# Redesigning a Helical Minibinder, Edit by Edit

The target is a DUF4240 domain-containing protein from Archangium, and the binder is a 94-residue minibinder.

Target sequence: MSQDDIAPWFWEVIERCKPSLATLSEWLESAKREDVENFQRFYLDAATCVAEAWNGPVVDGIEFSEDSTEDFTAWVVSQGRSVWQQAVDSSANQEALVREYWRVSEGEPSAYVAWSTEGVRGEYAGYLAPEAIAHAVYERRFGEDLLDVLAG

Starting binder sequence: GESLEERLERLRRRLVEAQAELARLLGIPPEDVRAARARFKRELAERAGGMSDYEIRIAQAKYAQGRKKPYYRVRAEIATLEEQIEEVEEELAA

Folding the sequences together gives this model.
Amino acid sequence: MSQDDIAPWFWEVIERCKPSLATLSEWLESAKREDVENFQRFYLDAATCVAEAWNGPVVDGIEFSEDSTEDFTAWVVSQGRSVWQQAVDSSANQEALVREYWRVSEGEPSAYVAWSTEGVRGEYAGYLAPEAIAHAVYERRFGEDLLDVLAG
Amino acid sequence: GESLEERLERLRRRLVEAQAELARLLGIPPEDVRAARARFKRELAERAGGMSDYEIRIAQAKYAQGRKKPYYRVRAEIATLEEQIEEVEEELAA
């Protein structure tokens, strides 16, 4: 996956909204349909870049499951371009990021909490991360499963 | 129709049900999650020869999202119920 395939506006949205899921959901509600689709496409591509740079599934003697790897890479993207670039540039940087990820995620055994949920309303309140809330907003606005749309 | 007190009781009962469902989802053994993932990977590998790398990535993302979606839906329902209960409680206190 090429880092050049991720449009700069994607990172601008992340930086403008982080760490507020409420702010992101407002952007997702008002964005063009195609921009919501591309936001999710770029999110997935960015996470794949981190996964492709991943040096191993064991940190401090603890083995990463594939599920935890997916959550970690999504969390790295949620931290913004600078953190993401560190992870993509060096697998050695990922070890420190894994320790930070463990520290911030220990309260959610089946899903990570990437951003603040304060002010998130109604049907979005259970979606604890940018890519999760993007999926929920898309489904509400357009009545379709976003990943099905991306697959076609 | 339904009084505020009756609505509050109904919402509270639904909240207990939703919390029980969340507990059930969180209690799925990790080994069962791993086994289901392994089964998905074997099935995907059987059909991957006709798929692009992008199609494979999307299929993997769909599996992961489908596994998490019931959890997110139940959490969203709990949050909605808590908000509705708070609103009814405020109306009763006024």
């Amino acid at each position: 996956m090429s880092q050049d395939d991720i449009a700069p506006w994607f990172w601008e949205v992340i930086e403008r909204c982080k760490p507020s899921l409420a702010t992101l959901s407002e952007w997702l509600e008002s964005a063009k349909r195609e921009d919501v689709e591309n936001f999710q496409r770029f999110y997935l591509d960015a996470a794949t870049c981190v996964a492709e740079a991943w040096n191993g599934p064991v940190v401090d003697g603890i083995e990463f499951s594939e599920d935890s790897t997916e959550d970690f890479t999504a969390w790295v993207v949620s931290q913004g371009r600078s953190v993401w670039q560190q992870a993509v540039d060096s697998s050695a940087n990922q070890e420190a990021l894994v320790r930070e990820y463990w520290r911030v995620s220990e309260g959610e055994p089946s899903a990570y909490v990437a951003w603040s949920t304060e002010g998130v309303r109604g049907e979005y309140a259970g979606y604890l991360a940018p890519e999760a809330i993007a999926h929920a907003v898309y489904e509400r606005r357009f009545g379709e499963d976003l990943l099905d749309v991306l697959a076609g | 129709g339904e009084s505020l007190e009756e609505r509050l009781e109904r919402l509270r009962r639904r909240l207990v049900e939703a919390q029980a469902e969340l507990a059930r989802l969180l209690g799925i053994p990790p080994e069962d999650v791993r086994a289901a993932r392994a089964r998905f990977k074997r099935e995907l590998a059987e059909r991957a020869g006709g798929m692009s790398d992008y199609e494979i990535r999307i299929a993997q993302a769909k599996y992961a999202q489908g596994r998490k979606k019931p959890y997110y839906r139940v959490r969203a329902e709990i949050a909605t119920l808590e908000e509705q209960i708070e609103e009814v409680e405020e109306e009763l206190a006024a």

Every structure and every effect on binding described here is computed by a structure prediction model; none has been confirmed by experiment.

## 1. R37M + K62E

The starting design is the first incumbent, the design each new one must beat. What R37M + K62E does to its predicted binding is weaken it, by a large margin, so the incumbent stays. In the incumbent, the binder's Arg37 (helix 2) forms salt bridges with the target's Glu66, Asp67 and Glu70, while Lys62 (helix 3) pairs with Asp148 and packs against Leu147. The model places neither new side chain confidently. A likely reason is charge: Met37 cannot pair with acids, and Glu62 would repel Asp148. The two effects cannot be separated.

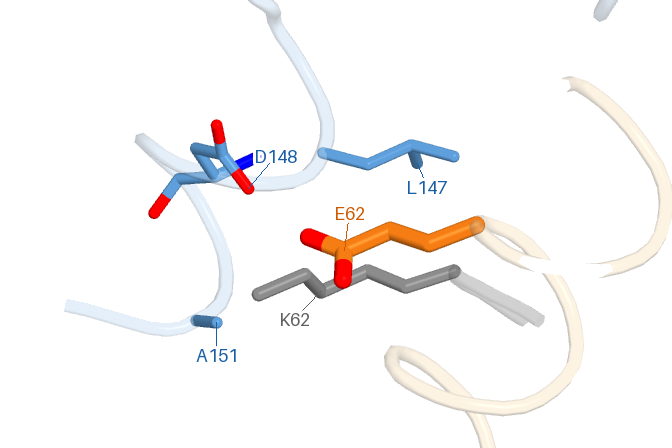
Close-up of K62E near the target's Leu147, Asp148 and Ala151, with the old side chain in gray, the new one in orange and target residues in blue. Here and below, any dashes link polar atoms that lie close in one sampled model; the discussion ignores those that don't recur across predictions.

## 2. Y54L

Y54L is predicted to weaken binding greatly, and the incumbent is kept. Tyr54, on the binder's helix 3, hydrogen-bonds to the backbone of the target's Leu150. Leucine is also a large, greasy side chain, but it has no polar group with which to make that bond, which probably accounts for at least part of the loss. The model settles on no reliable position for Leu54, so what it touches instead is unknown. Because this edit stands alone, the predicted drop belongs to position 54.

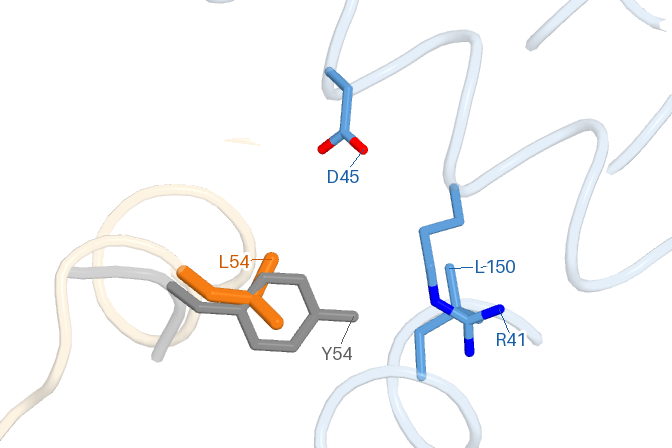
Close-up of Y54L with the target's Arg41, Asp45 and Leu150.

## 3. Q65W

Q65W in the binder, compared with the incumbent, produces much tighter predicted binding, and this design becomes the new incumbent. Gln65, on helix 3, hydrogen-bonds to the target's His135 and packs against it and Leu147. Trp65 gives up the hydrogen bond but keeps both packing partners and adds Tyr127 and Ala132. The likely gain is a broad aromatic surface covering a mostly nonpolar patch. It outweighs some losses nearby: Lys69 no longer pairs with Asp145, nor Arg73 with Glu139.

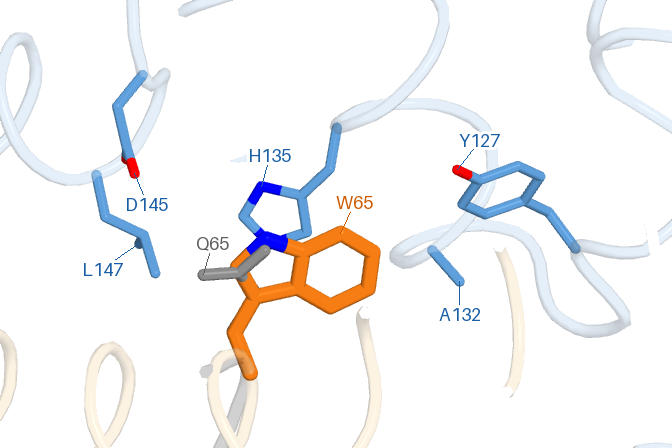
Close-up of Q65W with the target's Tyr127, Ala132, His135, Asp145 and Leu147.

## 4. R57T + A76K

In the model, R57T + A76K renders the binder less sticky toward the target, and the incumbent stays. Arg57 (helix 3) has a salt bridge with the target's Asp45; Thr57 loses it and only grazes Met1 and Thr48. Farther along the same helix, Ala76 makes light contact with the target, whereas Lys76 packs against Glu123 and Tyr127. Lys69 also swaps its partner, from Glu139 to Asp145. Contacts are both gained and lost, and they do not show which edit is responsible.

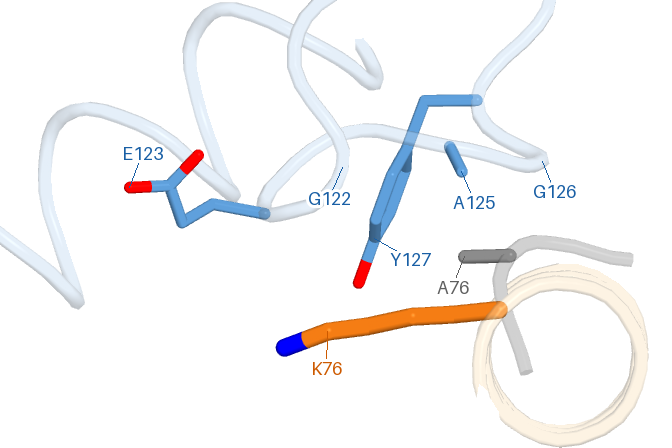
Close-up of A76K with the target's Gly122, Glu123, Ala125, Gly126 and Tyr127.

## 5. Y54F + Y72K

It is the Y54F + Y72K variant whose binding is assessed here, and that binding is predicted to be far weaker than the incumbent's, which therefore remains. Tyr54 bonds to the backbone of Leu150 and packs on that residue. Tyr72, also on helix 3, lies against the target's Gly126, Tyr127, Leu128 and Ala132. Neither replacement is placed with confidence. Phe54 keeps the ring but lacks the hydroxyl, and Lys72 puts a charge where an aromatic ring had nonpolar neighbors. Either could contribute; the pair cannot be untangled.

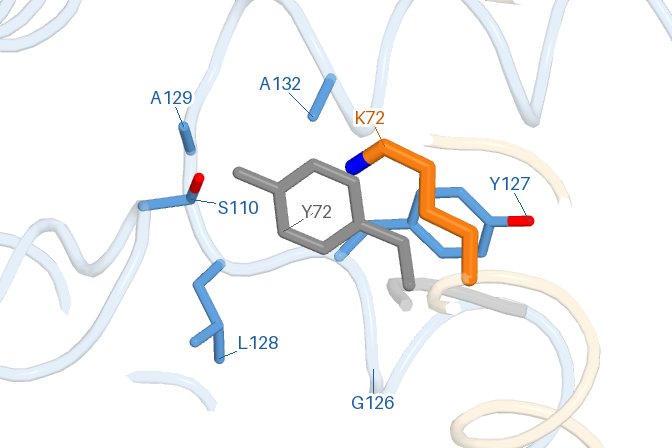
Close-up of Y72K, laid onto the earlier design's pose, with the target's Ser110, Gly126, Tyr127, Leu128, Ala129 and Ala132.

## 6. R57T + R75L

The R57T + R75L form of the binder is predicted to grip the target far less tightly, so the incumbent is retained. Arg57 pairs with the target's Asp45, and Arg75, near the far end of the binder's helix 3, packs against Gly126 and Leu128. Both replacements are uncharged, and the model is unsure where either one goes. The edits remove two positive charges from a binder facing many acidic residues, a plausible cause, but the share due to each is unknown.

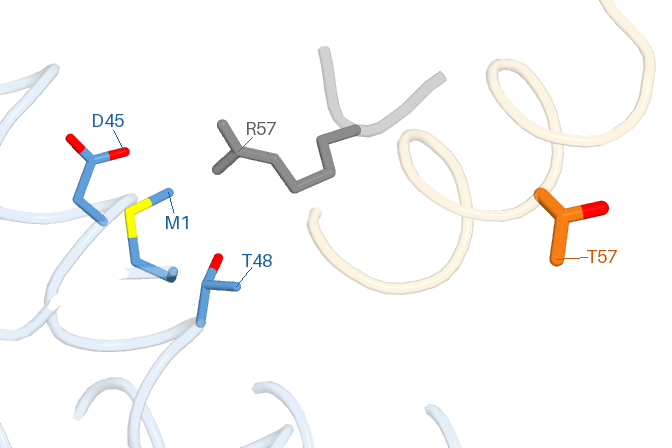
Close-up of R57T, laid onto the earlier design's pose, with the target's Met1, Asp45 and Thr48.

## 7. K41Y + A79E

What K41Y + A79E does to predicted binding is weaken it, and the incumbent holds. Lys41, on helix 2, forms a salt bridge with the target's Glu66; Tyr41 instead hydrogen-bonds to Glu70. On helix 3, Ala79 lightly touches Ala125, and Glu79 packs against it more fully. Arg37 and Lys69 even pick up contacts with Asp67 and Asp145. One possible reason for the loss is that neutral tyrosine cannot balance an acid's charge as lysine does, though A79E may matter too.

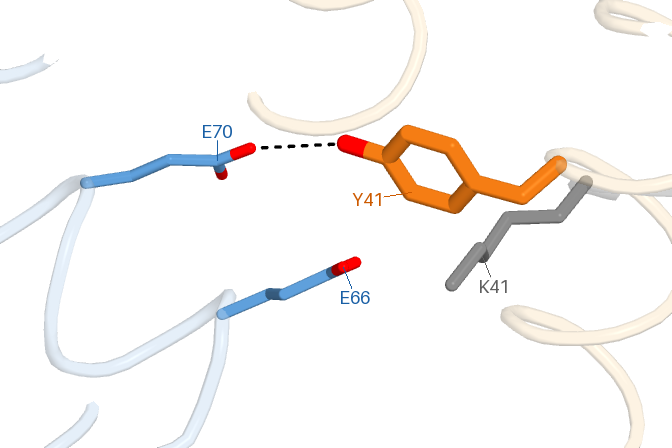
Close-up of K41Y with the target's Glu66 and Glu70.

## 8. R57W + R67I

R57W + R67I is predicted to weaken binding, leaving the incumbent in place. At position 57, tryptophan gives up the salt bridge with the target's Asp45 but packs against Met1, Leu44 and Asp45 and hydrogen-bonds to Thr48. At position 67, also on helix 3, arginine's salt bridge with Asp67 disappears, and isoleucine finds no steady partner. Tyr72 also stops packing on Leu128. The unpaired Asp67 may be part of the cost, since isoleucine carries no charge, but the edits were made together.

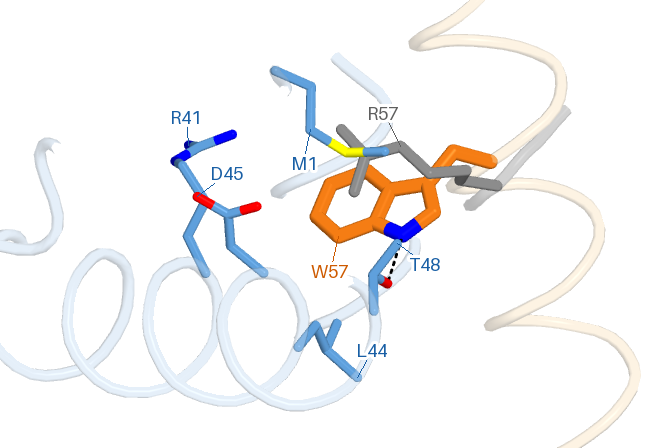
Close-up of R57W with the target's Met1, Arg41, Leu44, Asp45 and Thr48.

## 9. Q60R

Q60R in the binder, compared with the incumbent, produces equivalent predicted binding, and the incumbent is not replaced. Gln60 is on helix 3, but it has no steady contact with the target, and neither does Arg60. With no acidic partner in reach, the added positive charge probably has little to act on.

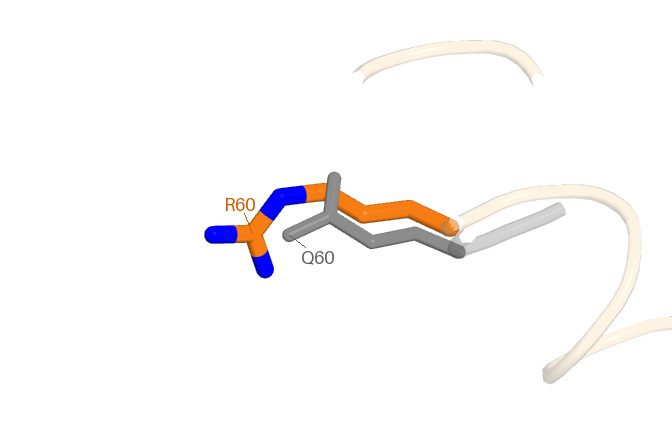
Close-up of Q60R, with no target residue close enough to be drawn.

## 10. A64R + T80V

In the model, A64R + T80V renders the binder stickier toward the target, and this design takes over as the incumbent. Ala64 and Thr80, both on helix 3, make only slight contact. Arg64 packs against the target's Glu70, and Val80 packs against Gly122 and Glu123. Elsewhere, Lys69 regains its salt bridge with Asp145, and Glu83 hydrogen-bonds to the backbone of Gly122. Larger side chains filling thinly covered spots may explain the gain, with Arg64 also bringing a positive charge near an acid. Neither edit can claim the credit alone.

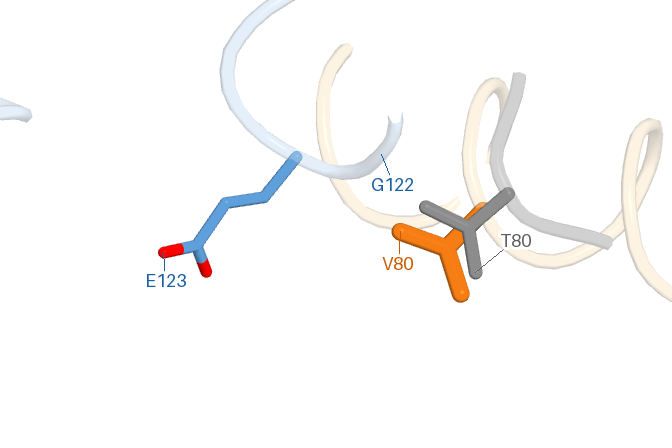
Close-up of T80V with the target's Gly122 and Glu123.

## 11. A23E + R57V

It is the A23E + R57V variant whose binding is assessed here, and that binding is predicted to be on par with the incumbent's, so the incumbent stays. Position 23, on helix 1, has no steady target contact before or after. Arg57 packs on the target's Met1 and Thr48 and pairs with Asp45; Val57 loses the pairing and touches Met1, Leu44 and Thr48 only lightly. Meanwhile Arg64 gains a salt bridge with Asp71, which may offset the loss.

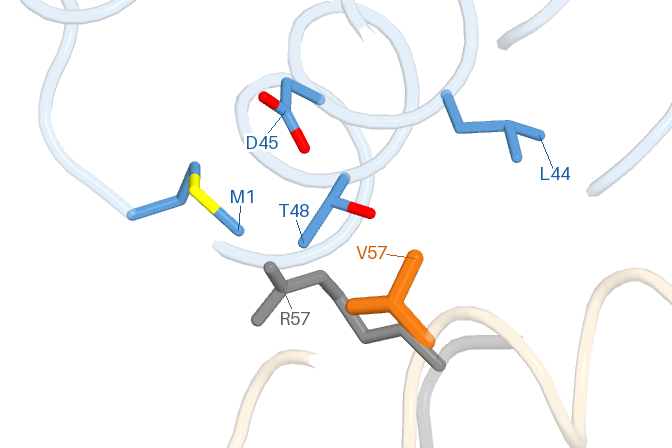
Close-up of R57V with the target's Met1, Leu44, Asp45 and Thr48.

## 12. R67K + R75S

The R67K + R75S form of the binder is predicted to grip the target less tightly, and the incumbent is kept. Lys67 preserves the salt bridge with the target's Asp67. Arg75 hydrogen-bonds to the backbone of Gly126 and packs on Gly126 and Leu128, whereas Ser75 merely brushes Gly126. Serine's short side chain is therefore the likelier source of the loss, though R67K is not cleared. Nearby, Tyr72 gives up Leu128 for Gly126.

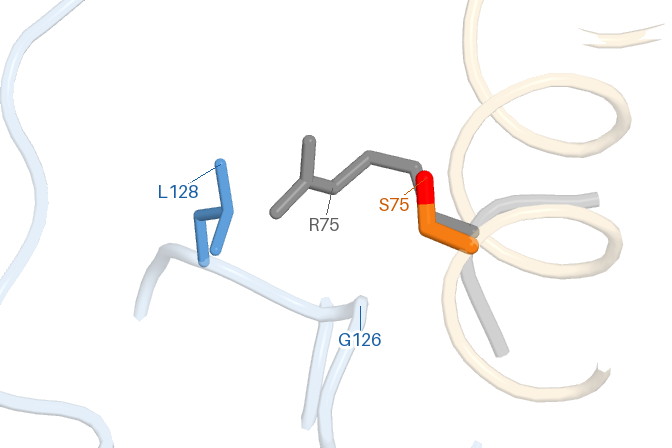
Close-up of R75S with the target's Gly126 and Leu128.

## 13. V80H + E83G

What V80H + E83G does to predicted binding is weaken it, and the incumbent remains. Val80 packs against the target's Gly122 and Glu123, while Glu83, a little farther along helix 3, hydrogen-bonds to the backbone of Gly122. Neither His80 nor Gly83 keeps a steady contact. Glycine has no side chain to make that bond, and polar histidine may suit the packing spot less well than valine. New salt bridges from Arg64 to Glu70 and Arg75 to Glu108 do not make up the difference.

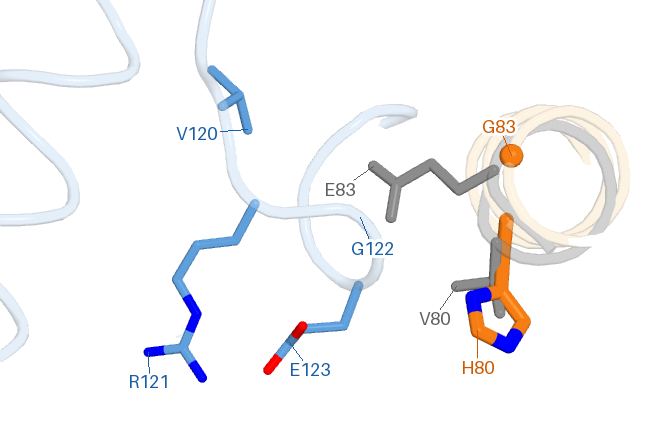
Close-up of V80H and E83G with the target's Val120, Arg121, Gly122 and Glu123.

## 14. K69H + R75V

K69H + R75V is predicted to weaken binding, so the incumbent carries on. Lys69 forms salt bridges with the target's Glu139 and Asp145; His69 turns to Tyr127, packing and hydrogen-bonding there. Val75 still packs on Gly126 but loses Leu128 and the hydrogen bond to Gly126's backbone. Trp65 gains a hydrogen bond to His135, yet the total is worse. Lost charge pairing at 69 and lost reach at 75 are both plausible reasons.

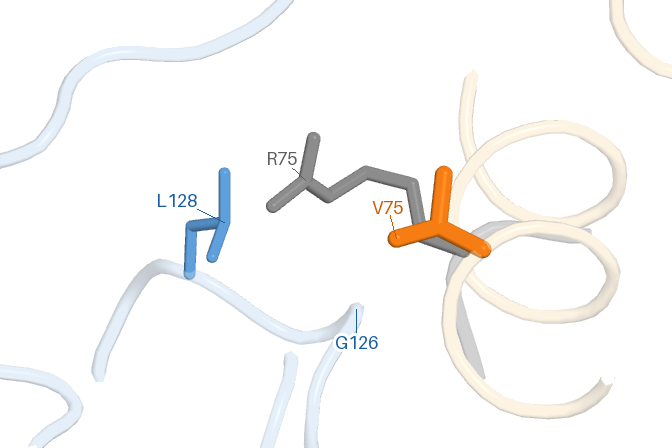
Close-up of R75V with the target's Gly126 and Leu128.

## 15. R57I + Y71T

R57I + Y71T in the binder, compared with the incumbent, produces looser predicted binding, and the incumbent stays. Ile57 keeps the packing on the target's Met1 and Thr48 but not the salt bridge with Asp45. On the same helix, Tyr71 packs against Ala111, and the smaller Thr71 has no steady contact. Lys69 also loses Asp145. Since R57V, paired with A23E, cost nothing, the missing aromatic ring at 71 is a reasonable suspect, though not an isolated one.

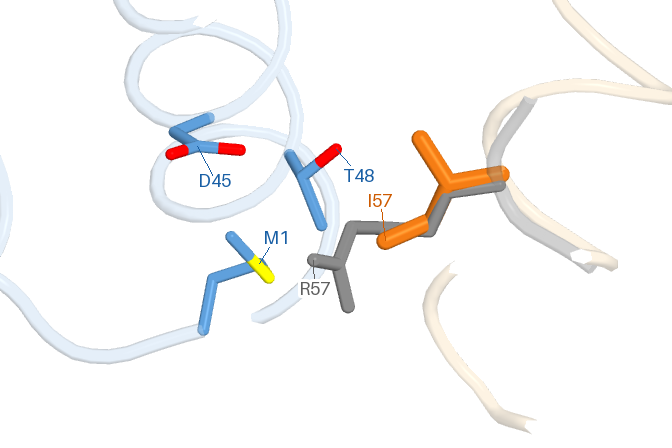
Close-up of R57I with the target's Met1, Asp45 and Thr48.

## 16. W65L

In the model, W65L renders the binder far less sticky toward the target, and the incumbent is unchanged. Trp65 packs on the target's Tyr127, Ala132, His135 and Leu147; Leu65 retains only His135 and Leu147. Arg64 gains a salt bridge with Asp71, but that does not compensate. As a single edit, this ties the loss to position 65, where leucine is probably too small to cover the whole patch.

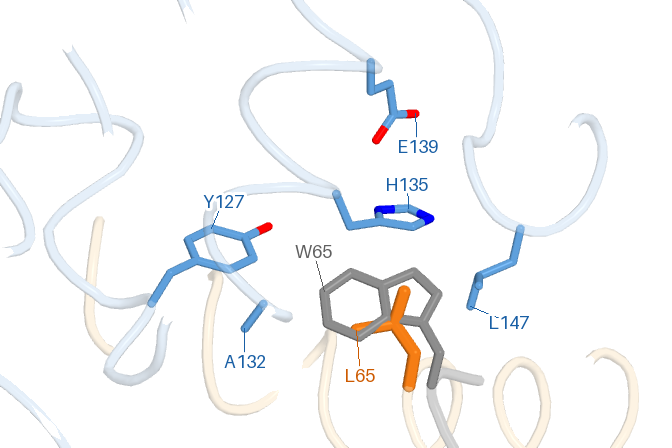
Close-up of W65L with the target's Tyr127, Ala132, His135, Glu139 and Leu147.

## The best design, and what this target wants

The overall best is the A64R + T80V design, which also carries Q65W. Its predicted binding is far stronger than the starting design's.

Final binder sequence: GESLEERLERLRRRLVEAQAELARLLGIPPEDVRAARARFKRELAERAGGMSDYEIRIAQAKYRWGRKKPYYRVRAEIAVLEEQIEEVEEELAA

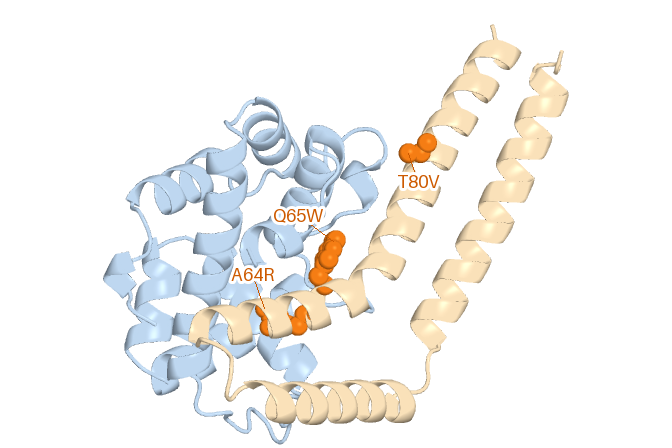
The whole final complex, with the target in pale blue, the binder in pale orange, and the side chains that differ from the start as orange spheres.

The predictions favor a binder whose helix 3 carries most of the interface. The clearest lesson is at position 65, where tryptophan beats both glutamine and leucine: the patch formed by Tyr127, Ala132, His135 and Leu147 wants a large aromatic. Position 54 wants tyrosine, which combines a ring with a hydrogen bond to Leu150's backbone. Tyrosines at 71 and 72 also look worth keeping, though each was changed only alongside another edit.

Around these sits a ring of charge. The target's acids favor positive side chains at 37, 41, 62, 67 and 69, and the predictions advise against neutral or acidic replacements there, with the caution that every such edit came with a partner. Arginine at 75 looks useful for its reach, since leucine, serine and valine all accompany losses. Valine at 80 and glutamate at 83 seem to suit the Gly122 region, and arginine at 64 suits the acids nearby, again without isolated proof.

Position 57 is more forgiving: arginine pairs with Asp45, yet valine matched it in one combination. Position 60 makes no contact, and changing it gains nothing. Above all, avoid shrinking the aromatics or stripping positive charge from the surface that faces the target's acids.